User: The target is mammalian SWIM-type zinc finger 7 associated protein 1.

Target sequence: MEALQRLLSLGAEVDGEGCAAGEGSGLLLRGEPGSGKTALLFAVALVAAGEGRGPVLFVARRALQSLPPVWKAGAARDPLRLQKIHFLYPPSLRELLQLLSSMHERAAQPPSLLLLDGIDEYLAETSGAQACAHLAALLVDTAAHFSGCSGSGCGLLVTMQGPAEAELEAAALQLAVLQRYLPTCLWLEPEPPDLAGAWPQHSEQCFRARLSSGPGFPKQEWCLSFGHDGEMAISQVSRQPSQHPPQKAESSSPS

Starting minibinder sequence: SYLALFVKFMMKLIYKEYIKDGAKYTDDELTDIFTDYVLITFDDEDEGDELLSMFRDSIDEIR

Predicted starting complex, target first:
């Protein structure tokens, strides 16, 4: 099973049936500002572009100023991969909705992946549940349309900035509405500041994420690693949230 | 047409959000809901009036 498809199906893998995600290939990725949501989305785009199943649509309100600096140079320097990533920058919620609606009439090669970076930037124009349901439903319907046009399917990955120090009730309502359409939600852990930029030049890029479950479910964490050749891997970091550490630390004298 | 595609999509959305779980709304209430959604995407009165007419012609499909 390809790592990208495993990522997009994490809800089904973790719960089997209880996630209520269905057979959807949509994933909501949340995290604080600076947690690497945009970088992760771009890394996924590069991986998908290398698989040869069709173009990748990367939708964001603002153009990337530069390639994320934490990426390995190999896959990010491949012009064939970059040419398969189609960047679209609708500047408003209305224009985004119109753009997505227009894609149902296109006869061109269907994309293999639809990416929306920063759904919260679009939803900031409104506090209403209606606009949120509209956009979420249209994203899912558009990805499903592309899947019907191709034999290999079209994945959907959406990022949303998580709560800052003060959580707003409007943002909580929007998240609840979004999860009716994108029930599988990952929280991206922030990179420790003292480690930023300290990695060896050829180190793999890694992201840590956990499934955002209700209070009664164990938190499960995954590591998403991206290699120099543009491949990704996904592995579970911990299944035991606590352990009895009868630590006999032999750190000083192992003899 | 583009407007017809929008009405078909919107009927599915309204069904899922307002009807699927057995809630009962009058035709006027559903029309108000539809109008609110139209205004998110469209700001032209002529297009809005056409969309509203198409919705009223098809409203029984979601009840």
């Amino acid at each position: 099973m390809e790592a990208l498809q495993r990522l997009l199906s994490l809800g089904a893998e973790v719960d089997g049936e209880g996630c209520a995600a269905g057979e959807g290939s949509g994933l909501l990725l949340r995290g604080e500002p600076g947690s690497g949501k945009t970088a992760l989305l771009f890394a996924v785009a590069l991986v998908a572009a290398g698989e040869g199943r069709g173009p990748v649509l990367f939708v964001a309100r603002r153009a990337l100023q530069s390639l994320p600096p934490v990426w390995k140079a190999g896959a990010a320097r491949d012009p064939l991969r970059l040419q398969k990533i189609h960047f679209l920058y609708p500047p408003s919620l209305r224009e985004l909705l119109q753009l997505l609606s227009s894609m149902h009439e296109r006869a061109a090669q269907p994309p293999s992946l639809l990416l929306l970076d920063g759904i919260d930037e679009y939803l900031a124009e409104t506090s209403g549940a209606q606009a949120c349901a509209h956009l979420a439903a249209l994203l899912v319907d558009t990805a499903a349309h592309f899947s019907g046009c191709s034999g290999s399917g079209c994945g959907l990955l959406v990022t949303m900035q998580g709560p800052a120090e003060a959580e707003l009730e409007a943002a909580a309502l929007q998240l609840a509405v979004l999860q009716r359409y994108l029930p599988t939600c990952l929280w991206l852990e922030p990179e420790p500041p003292d480690l930023a930029g300290a990695w060896p030049q050829h180190s793999e890029q890694c992201f840590r994420a956990r499934l955002s479950s209700g209070p009664g479910f164990p938190k499960q964490e995954w590591c998403l690693s991206f290699g120099h050749d543009g491949e990704m891997a996904i592995s579970q970091v911990s299944r035991q949230p606590s352990q009895h550490p009868p630590q006999k630390a032999e750190s000083s004298s192992p003899s | 047409s583009y407007l017809a595609l929008f009405v078909k999509f919107m009927m599915k959305l309204i069904y899922k959000e307002y009807i699927k779980d057995g809630a009962k709304y009058t035709d006027d209430e559903l029309t108000d809901i539809f109008t609110d959604y139209v205004l998110i995407t469209f700001d032209d009165e002529d297009e809005g009036d056409e969309l509203l007419s198409m919705f009223r012609d098809s409203i029984d499909e979601i009840r």

Advisor: Every structure and outcome here comes from computational prediction, with none measured in an experiment.

User: The first trial mutates the binder's glutamate 17 to asparagine. On helix 1, Glu17 touches the target's Ala133, forms a salt bridge with its Arg180 and hydrogen-bonds to its Tyr181. Does the variant gain or lose affinity?

Advisor: It loses a great deal of predicted affinity and has no reliable pose. Asparagine is shorter and neutral, so it probably cannot replace the salt bridge. The starting design remains the template, the best design so far, on which each trial builds.

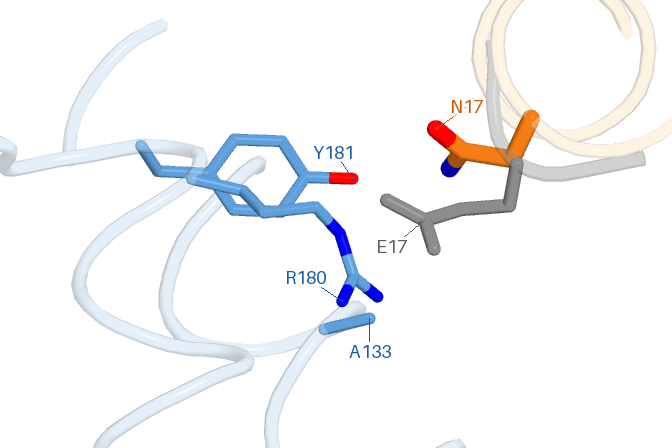
Glutamate 17 to asparagine, overlaid on the template's pose, with the old side chain gray, the new one orange, and target Ala133, Arg180 and Tyr181 blue. Each close-up shows one of several predicted models, with close polar atoms joined by dashes; the description keeps to bonds found in a majority of the models.

User: Next come phenylalanine 9 to methionine, glutamate 17 to leucine and aspartate 36 to methionine. Phe9, on helix 1, rests against target His134, Ala137, Leu138 and Asp141, while Asp36, on helix 2, grazes target Gln130. Is this a stronger binder?

Advisor: No, it is predicted to be far weaker, and its placement is uncertain. Losing Glu17's charge may contribute, but the three effects cannot be separated.

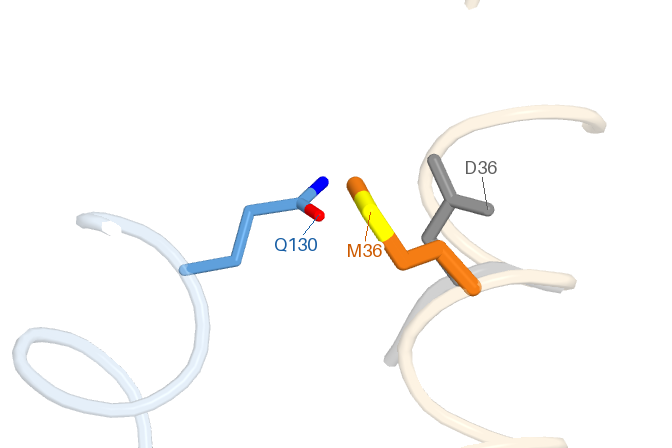
Aspartate 36 to methionine, overlaid on the template's pose, beside target Gln130.

User: If glutamate 17 to isoleucine goes in alone, replacing the partner of target Arg180, is the complex more or less stable?

Advisor: Much less stable in the prediction, with no dependable pose. Isoleucine's hydrocarbon side chain can form neither a salt bridge nor a hydrogen bond, which likely explains the drop.

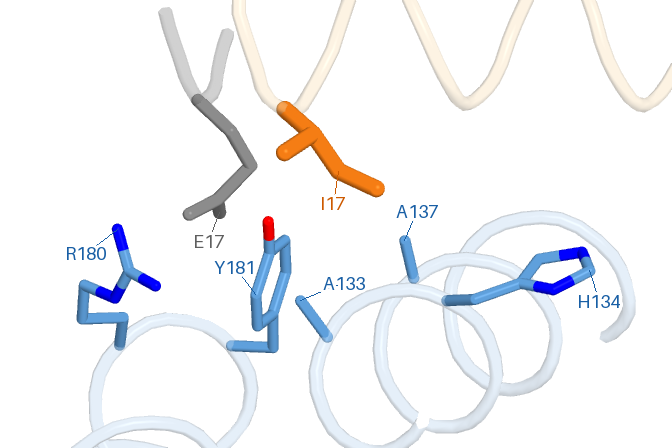
Glutamate 17 to isoleucine among target Ala133, His134, Ala137, Arg180 and Tyr181.

User: Take tyrosine 2 to phenylalanine, lysine 16 to glycine and aspartate 36 to leucine. On helix 1, Tyr2 skims target Glu105 and Lys16 leans on target Tyr181; Asp36 lies near target Gln130. Does this bind more tightly than the template?

Advisor: No, modelled binding is far weaker, and the new contacts are unclear. Glycine removes a side chain and may loosen the helix, though its effect is not isolated.

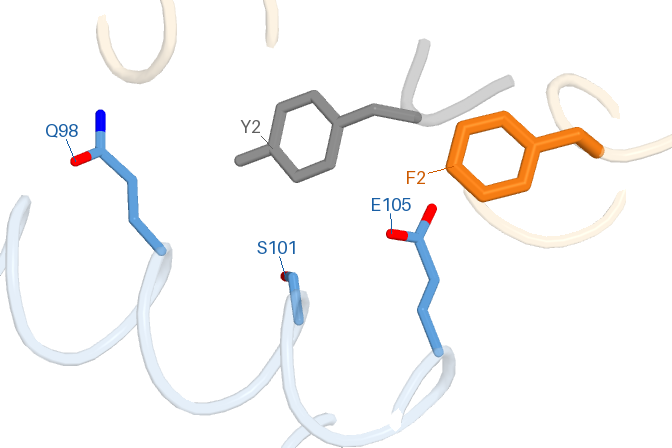
Tyrosine 2 to phenylalanine, overlaid on the template's pose, near target Gln98, Ser101 and Glu105.

User: Binder Lys12 pairs with target Asp141, as Glu17 does with target Arg180, and Leu39 on helix 2 makes a backbone hydrogen bond to target Arg94. Could lysine 12 to arginine, glutamate 17 to aspartate and leucine 39 to lysine give a tighter hold?

Advisor: No, the predicted hold is far looser, without a trustworthy pose. Aspartate keeps the charge but may lack the reach, and Lys39 adds positive charge near target Arg94. Any of the three mutations could be responsible.

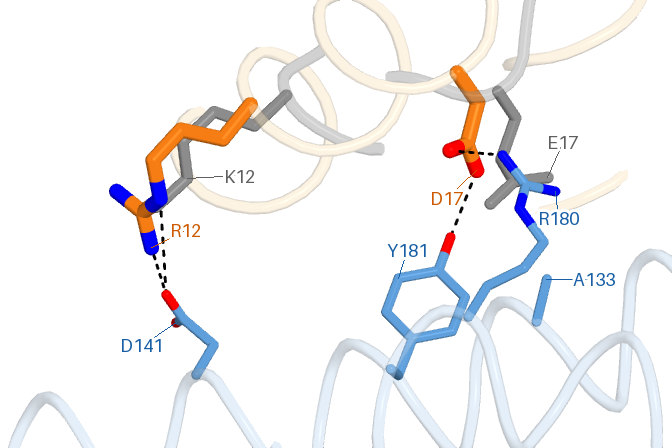
Glutamate 17 to aspartate and lysine 12 to arginine, with target Ala133, Asp141, Arg180 and Tyr181.

User: Ile33, on the binder's helix 2, only brushes target Gln130. Explain whether isoleucine 33 to methionine gains or loses affinity.

Advisor: Computed affinity falls sharply, and the binder cannot be placed reliably. So faint a contact does not explain this; Ile33 may support the binder's own fold.

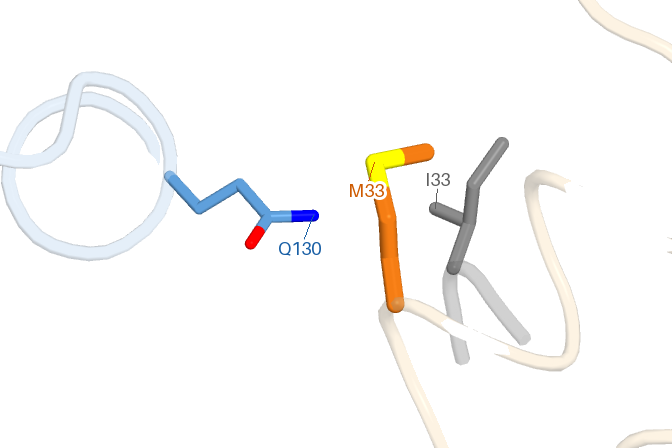
Isoleucine 33 to methionine, overlaid on the template's pose, beside target Gln130.

User: Now consider phenylalanine 9 to threonine, aspartate 36 to glycine and aspartate 43 to glutamate. Phe9 covers the patch around target Leu138, Asp36 grazes target Gln130, and Asp43, in a loop, forms a salt bridge with target Arg94. Is this variant stronger?

Advisor: No, it is predicted to be weaker, with an unresolved pose. Glycine might destabilize helix 2, but the other mutations also alter contacting residues, so the cause stays open.

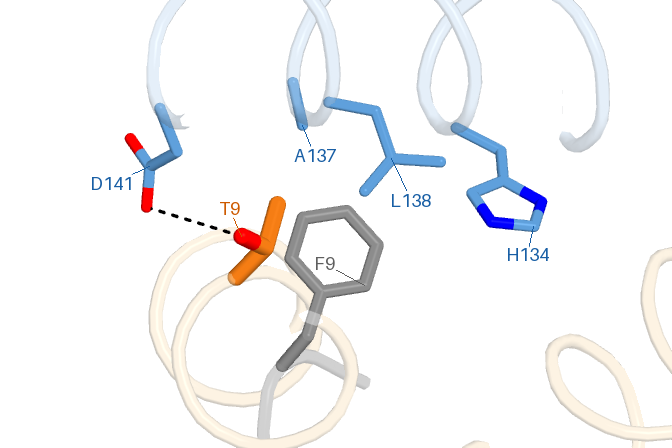
Phenylalanine 9 to threonine, with target His134, Ala137, Leu138 and Asp141.

User: Would glutamate 17 to phenylalanine, at the position bonded to target Arg180 and Tyr181, make the complex more or less stable?

Advisor: The modelled complex is far less stable, with no clear binding arrangement. A ring apparently replaces the carboxylate no better than asparagine or isoleucine does.

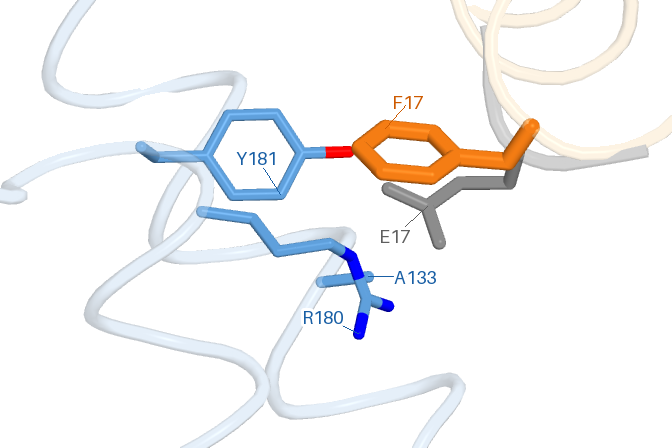
Glutamate 17 to phenylalanine, overlaid on the template's pose, near target Ala133, Arg180 and Tyr181.

User: Leu5, on the binder's helix 1, sits against target Glu105. Does the leucine 5 to phenylalanine variant bind more tightly?

Advisor: Yes, it is predicted to bind far more tightly. Phe5 contacts target Ser101, His104 and Leu138, so the larger ring probably fills space between two target helices that leucine leaves open. This variant becomes the template.

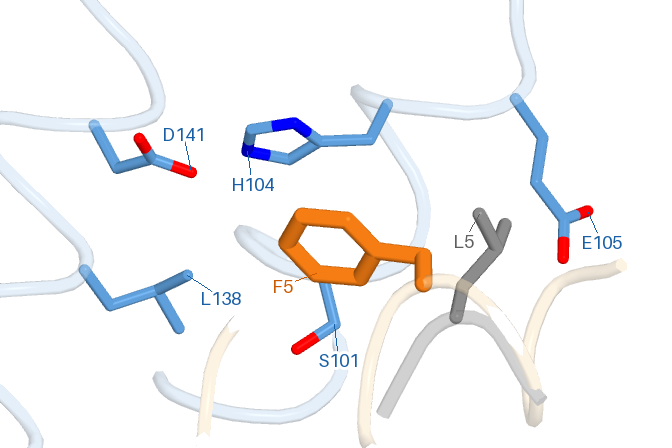
Leucine 5 to phenylalanine among target Ser101, His104, Glu105, Leu138 and Asp141.

User: Met10, also on helix 1, lies against target His134. Could methionine 10 to lysine tighten the hold?

Advisor: No, the expected hold is much looser, and no pose is convincing. Putting a charge where a nonpolar side chain meets the histidine likely carries a cost for shedding water.

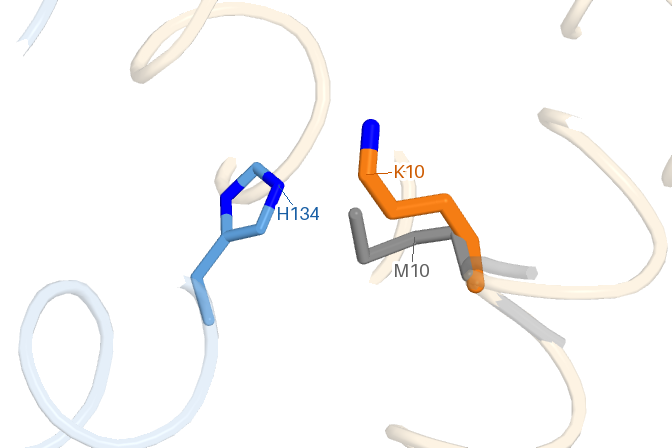
Methionine 10 to lysine beside target His134.

User: Next are phenylalanine 6 to tyrosine, phenylalanine 9 to threonine and leucine 39 to glutamate. Phe6, on helix 1, touches target His134; Phe9 spans target His134, Ala137, Leu138 and Asp141; Leu39's backbone bonds to target Arg94. Is this a stronger binder?

Advisor: Yes, far stronger by prediction, and all three mutations join Phe5 in the template. Tyr6 hydrogen-bonds to target His134 and touches its Leu138. Thr9 stays against target Ala137 and Leu138 and hydrogen-bonds to its Asp141, while Glu39 keeps the backbone bond. The new hydrogen bonds and a negative charge near target Arg94 may all help, but none earns sole credit. Thr9 also appears in an earlier losing combination, so its company seems to matter.

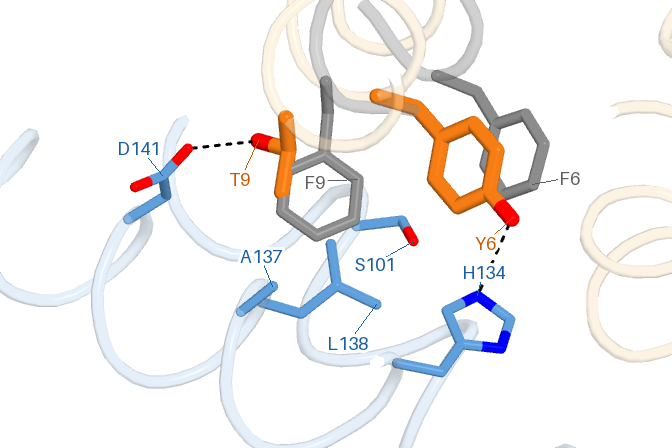
Phenylalanine 9 to threonine and phenylalanine 6 to tyrosine, with target Ser101, His134, Ala137, Leu138 and Asp141.

User: Binder Tyr2 now meets target Ser102 and Glu105, Leu13 on helix 1 meets target Ala133 and Ala137, and the loop's Phe42 skims target Arg94 and Ser101. Do tyrosine 2 to alanine, leucine 13 to phenylalanine and phenylalanine 42 to valine gain or lose affinity?

Advisor: The variant loses predicted affinity. Ala2 keeps target Glu105 but gives up target Ser102. Phe13 adds target His134, while binder Lys16, Tyr37 and Ile40 each lose some packing. The bulkier ring may displace its neighbors, or the two removed rings may be missed.

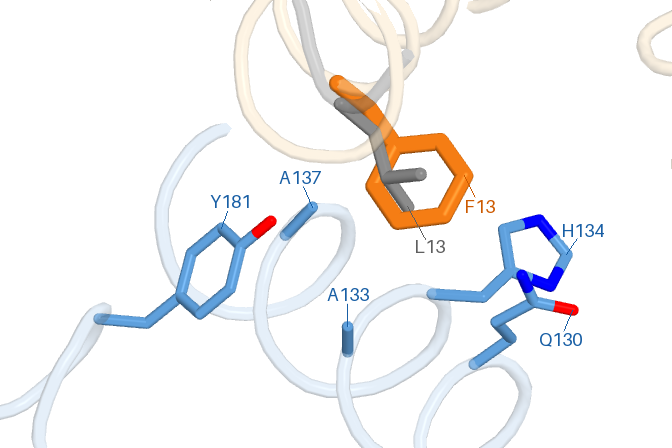
Leucine 13 to phenylalanine among target Gln130, Ala133, His134, Ala137 and Tyr181.

User: Binder Thr9 touches target Ala137 and Leu138 and hydrogen-bonds to target Asp141. With threonine 9 to tyrosine, is the complex more or less stable?

Advisor: Far less stable, as computed. Tyr9 still meets target Leu138 and Asp141 but loses the hydrogen bond and the contact with target Ala137. Binder Phe5 and Tyr6 also lose packing, suggesting that a small polar residue fits better beside these rings.

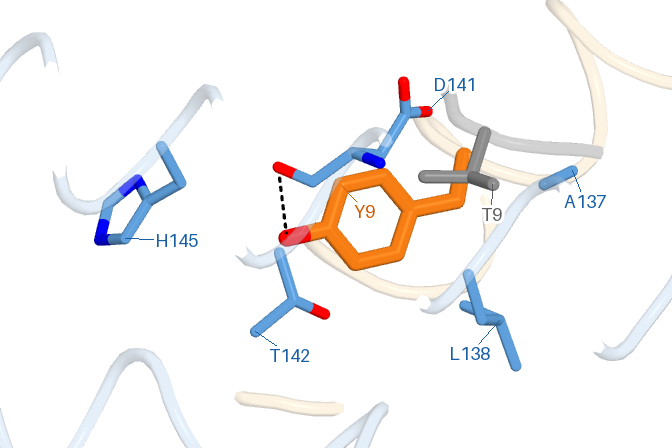
Threonine 9 to tyrosine, with target Ala137, Leu138, Asp141, Thr142 and His145.

User: Binder Lys16 lies along target Arg180 and Tyr181 and hydrogen-bonds to that arginine's backbone. Does lysine 16 to arginine make binding tighter?

Advisor: No, predicted binding is essentially unchanged. Arg16 loses the packing against target Arg180 but keeps the hydrogen bond and the contact with target Tyr181, so either long, positive side chain seems adequate. The template keeps Lys16.

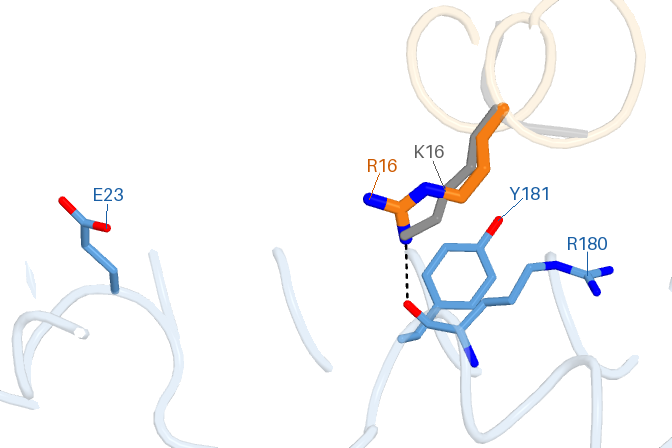
Lysine 16 to arginine near target Glu23, Arg180 and Tyr181.

User: Ser1, at the binder's tip, brushes target Glu105, while Thr9 bonds to target Asp141 and Glu17 to target Arg180 and Tyr181. Could serine 1 to tyrosine, threonine 9 to leucine and glutamate 17 to tyrosine give a tighter hold?

Advisor: No, the modelled hold is far looser and the geometry uncertain. Removing the polar interactions of Thr9 and Glu17 is a plausible cause, consistent with the single mutations at those positions.

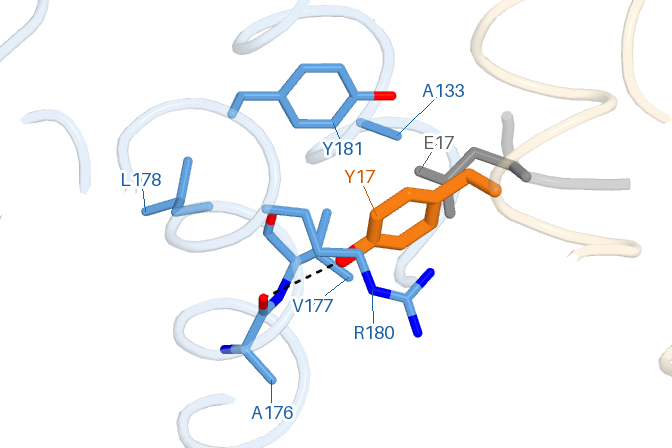
Glutamate 17 to tyrosine among target Ala133, Ala176, Val177, Leu178, Arg180 and Tyr181.

User: Binder Tyr6 presses against target His134 and Leu138, hydrogen-bonding to the histidine. Explain whether tyrosine 6 to glutamine gains or loses affinity.

Advisor: It loses much of its predicted affinity. Gln6 still hydrogen-bonds to target His134 and touches target Ser101 and Leu138, but no longer packs against the histidine, and neither does binder Ile40. The hydrogen bond alone appears insufficient without the ring.

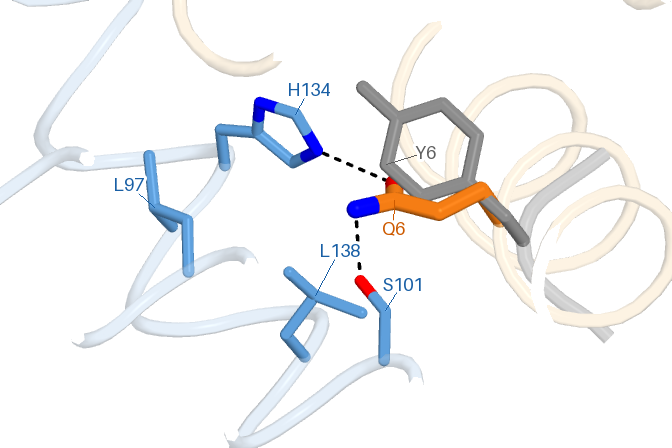
Tyrosine 6 to glutamine, with target Leu97, Ser101, His134 and Leu138.

User: Consider phenylalanine 5 to histidine, threonine 9 to tyrosine and tyrosine 37 to leucine. Phe5 now contacts target Ser101, His104 and Asp141, Thr9 bonds to that aspartate, and Tyr37 on helix 2 meets target Gln130 and His134. Is this binder stronger?

Advisor: No, it is expected to be far weaker. His5 retains only target His104. Tyr9 trades the bond to target Asp141 for hydrogen bonds to target His134 and the backbone of target Leu138, and Leu37 keeps its predecessor's partners. Reduced packing at position 5 may compound the penalty that Tyr9 carries alone.

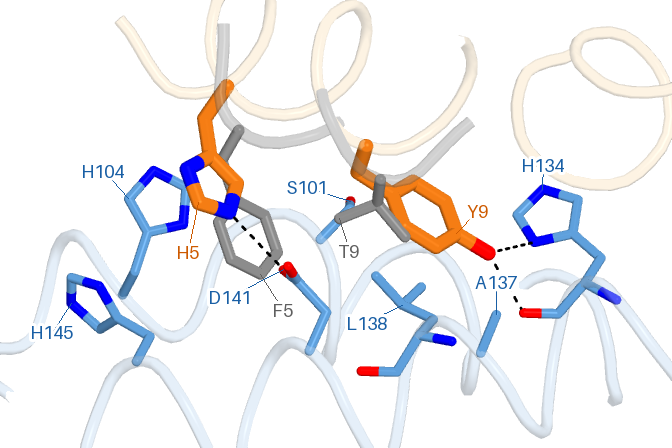
Threonine 9 to tyrosine and phenylalanine 5 to histidine, with target residues including Ser101, His104, His134, Leu138 and Asp141.

User: Binder Phe5 sits by target His104, and Tyr6 and helix 2's Ile40 both touch target His134, with Ile40's backbone bonding to target Arg94. Would phenylalanine 5 to asparagine, tyrosine 6 to serine and isoleucine 40 to asparagine make the complex more or less stable?

Advisor: Much less stable in the model, with no credible pose. Small polar replacements probably strip away too much packing surface, though their individual shares are unknown.

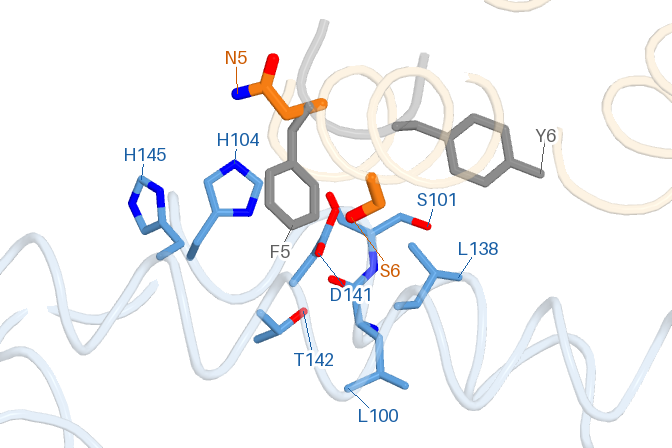
Tyrosine 6 to serine and phenylalanine 5 to asparagine, overlaid on the template's pose, with target residues including Ser101, His104, Leu138 and Asp141.

User: Which design is best overall?

Advisor: The one carrying leucine 5 to phenylalanine, phenylalanine 6 to tyrosine, phenylalanine 9 to threonine and leucine 39 to glutamate. It is predicted to bind far better than the start, with a confidently modelled interface.

Its sequence: SYLAFYVKTMMKLIYKEYIKDGAKYTDDELTDIFTDYVEITFDDEDEGDELLSMFRDSIDEIR

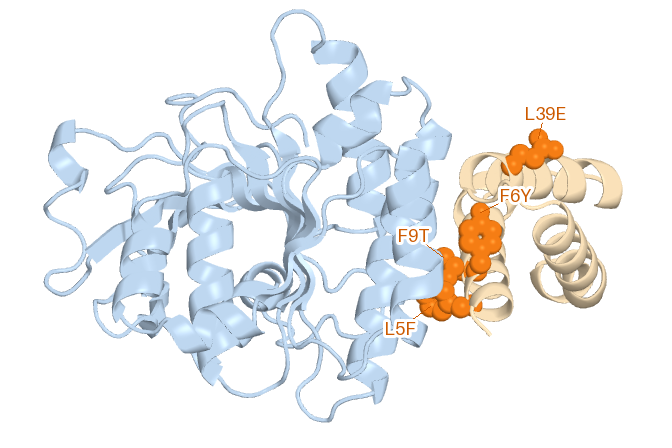
The whole final complex, with the target pale blue, the binder pale orange, and side chains that differ from the start as orange spheres.

User: What does this target want from a binder?

Advisor: The predictions favor a helix 1 that combines aromatic packing with well-placed polar groups. That means phenylalanine at position 5 against target Ser101 and His104, tyrosine at 6 offering target His134 both a ring and a hydrogen bond, and a small threonine at 9 bonding to target Asp141. Position 10 favors nonpolar methionine over lysine. Position 17 favors glutamate, facing target Arg180 and Tyr181, and every variant replacing it fares far worse. Lysine or arginine serves at 16.

The best model also keeps Lys12 paired with target Asp141 and Leu13 against target Ala133 and Ala137. On helix 2, Tyr37 and Ile40 meet target His134, and the backbone of residues 39 to 41 bonds to target Arg94 and Gln98, though no trial isolates these roles.

The predictions argue against tyrosine at 9, losing the ring at 6 or removing the charge at 17. Methionine at 33 is also disfavored, a reminder that a residue can matter while scarcely touching the target.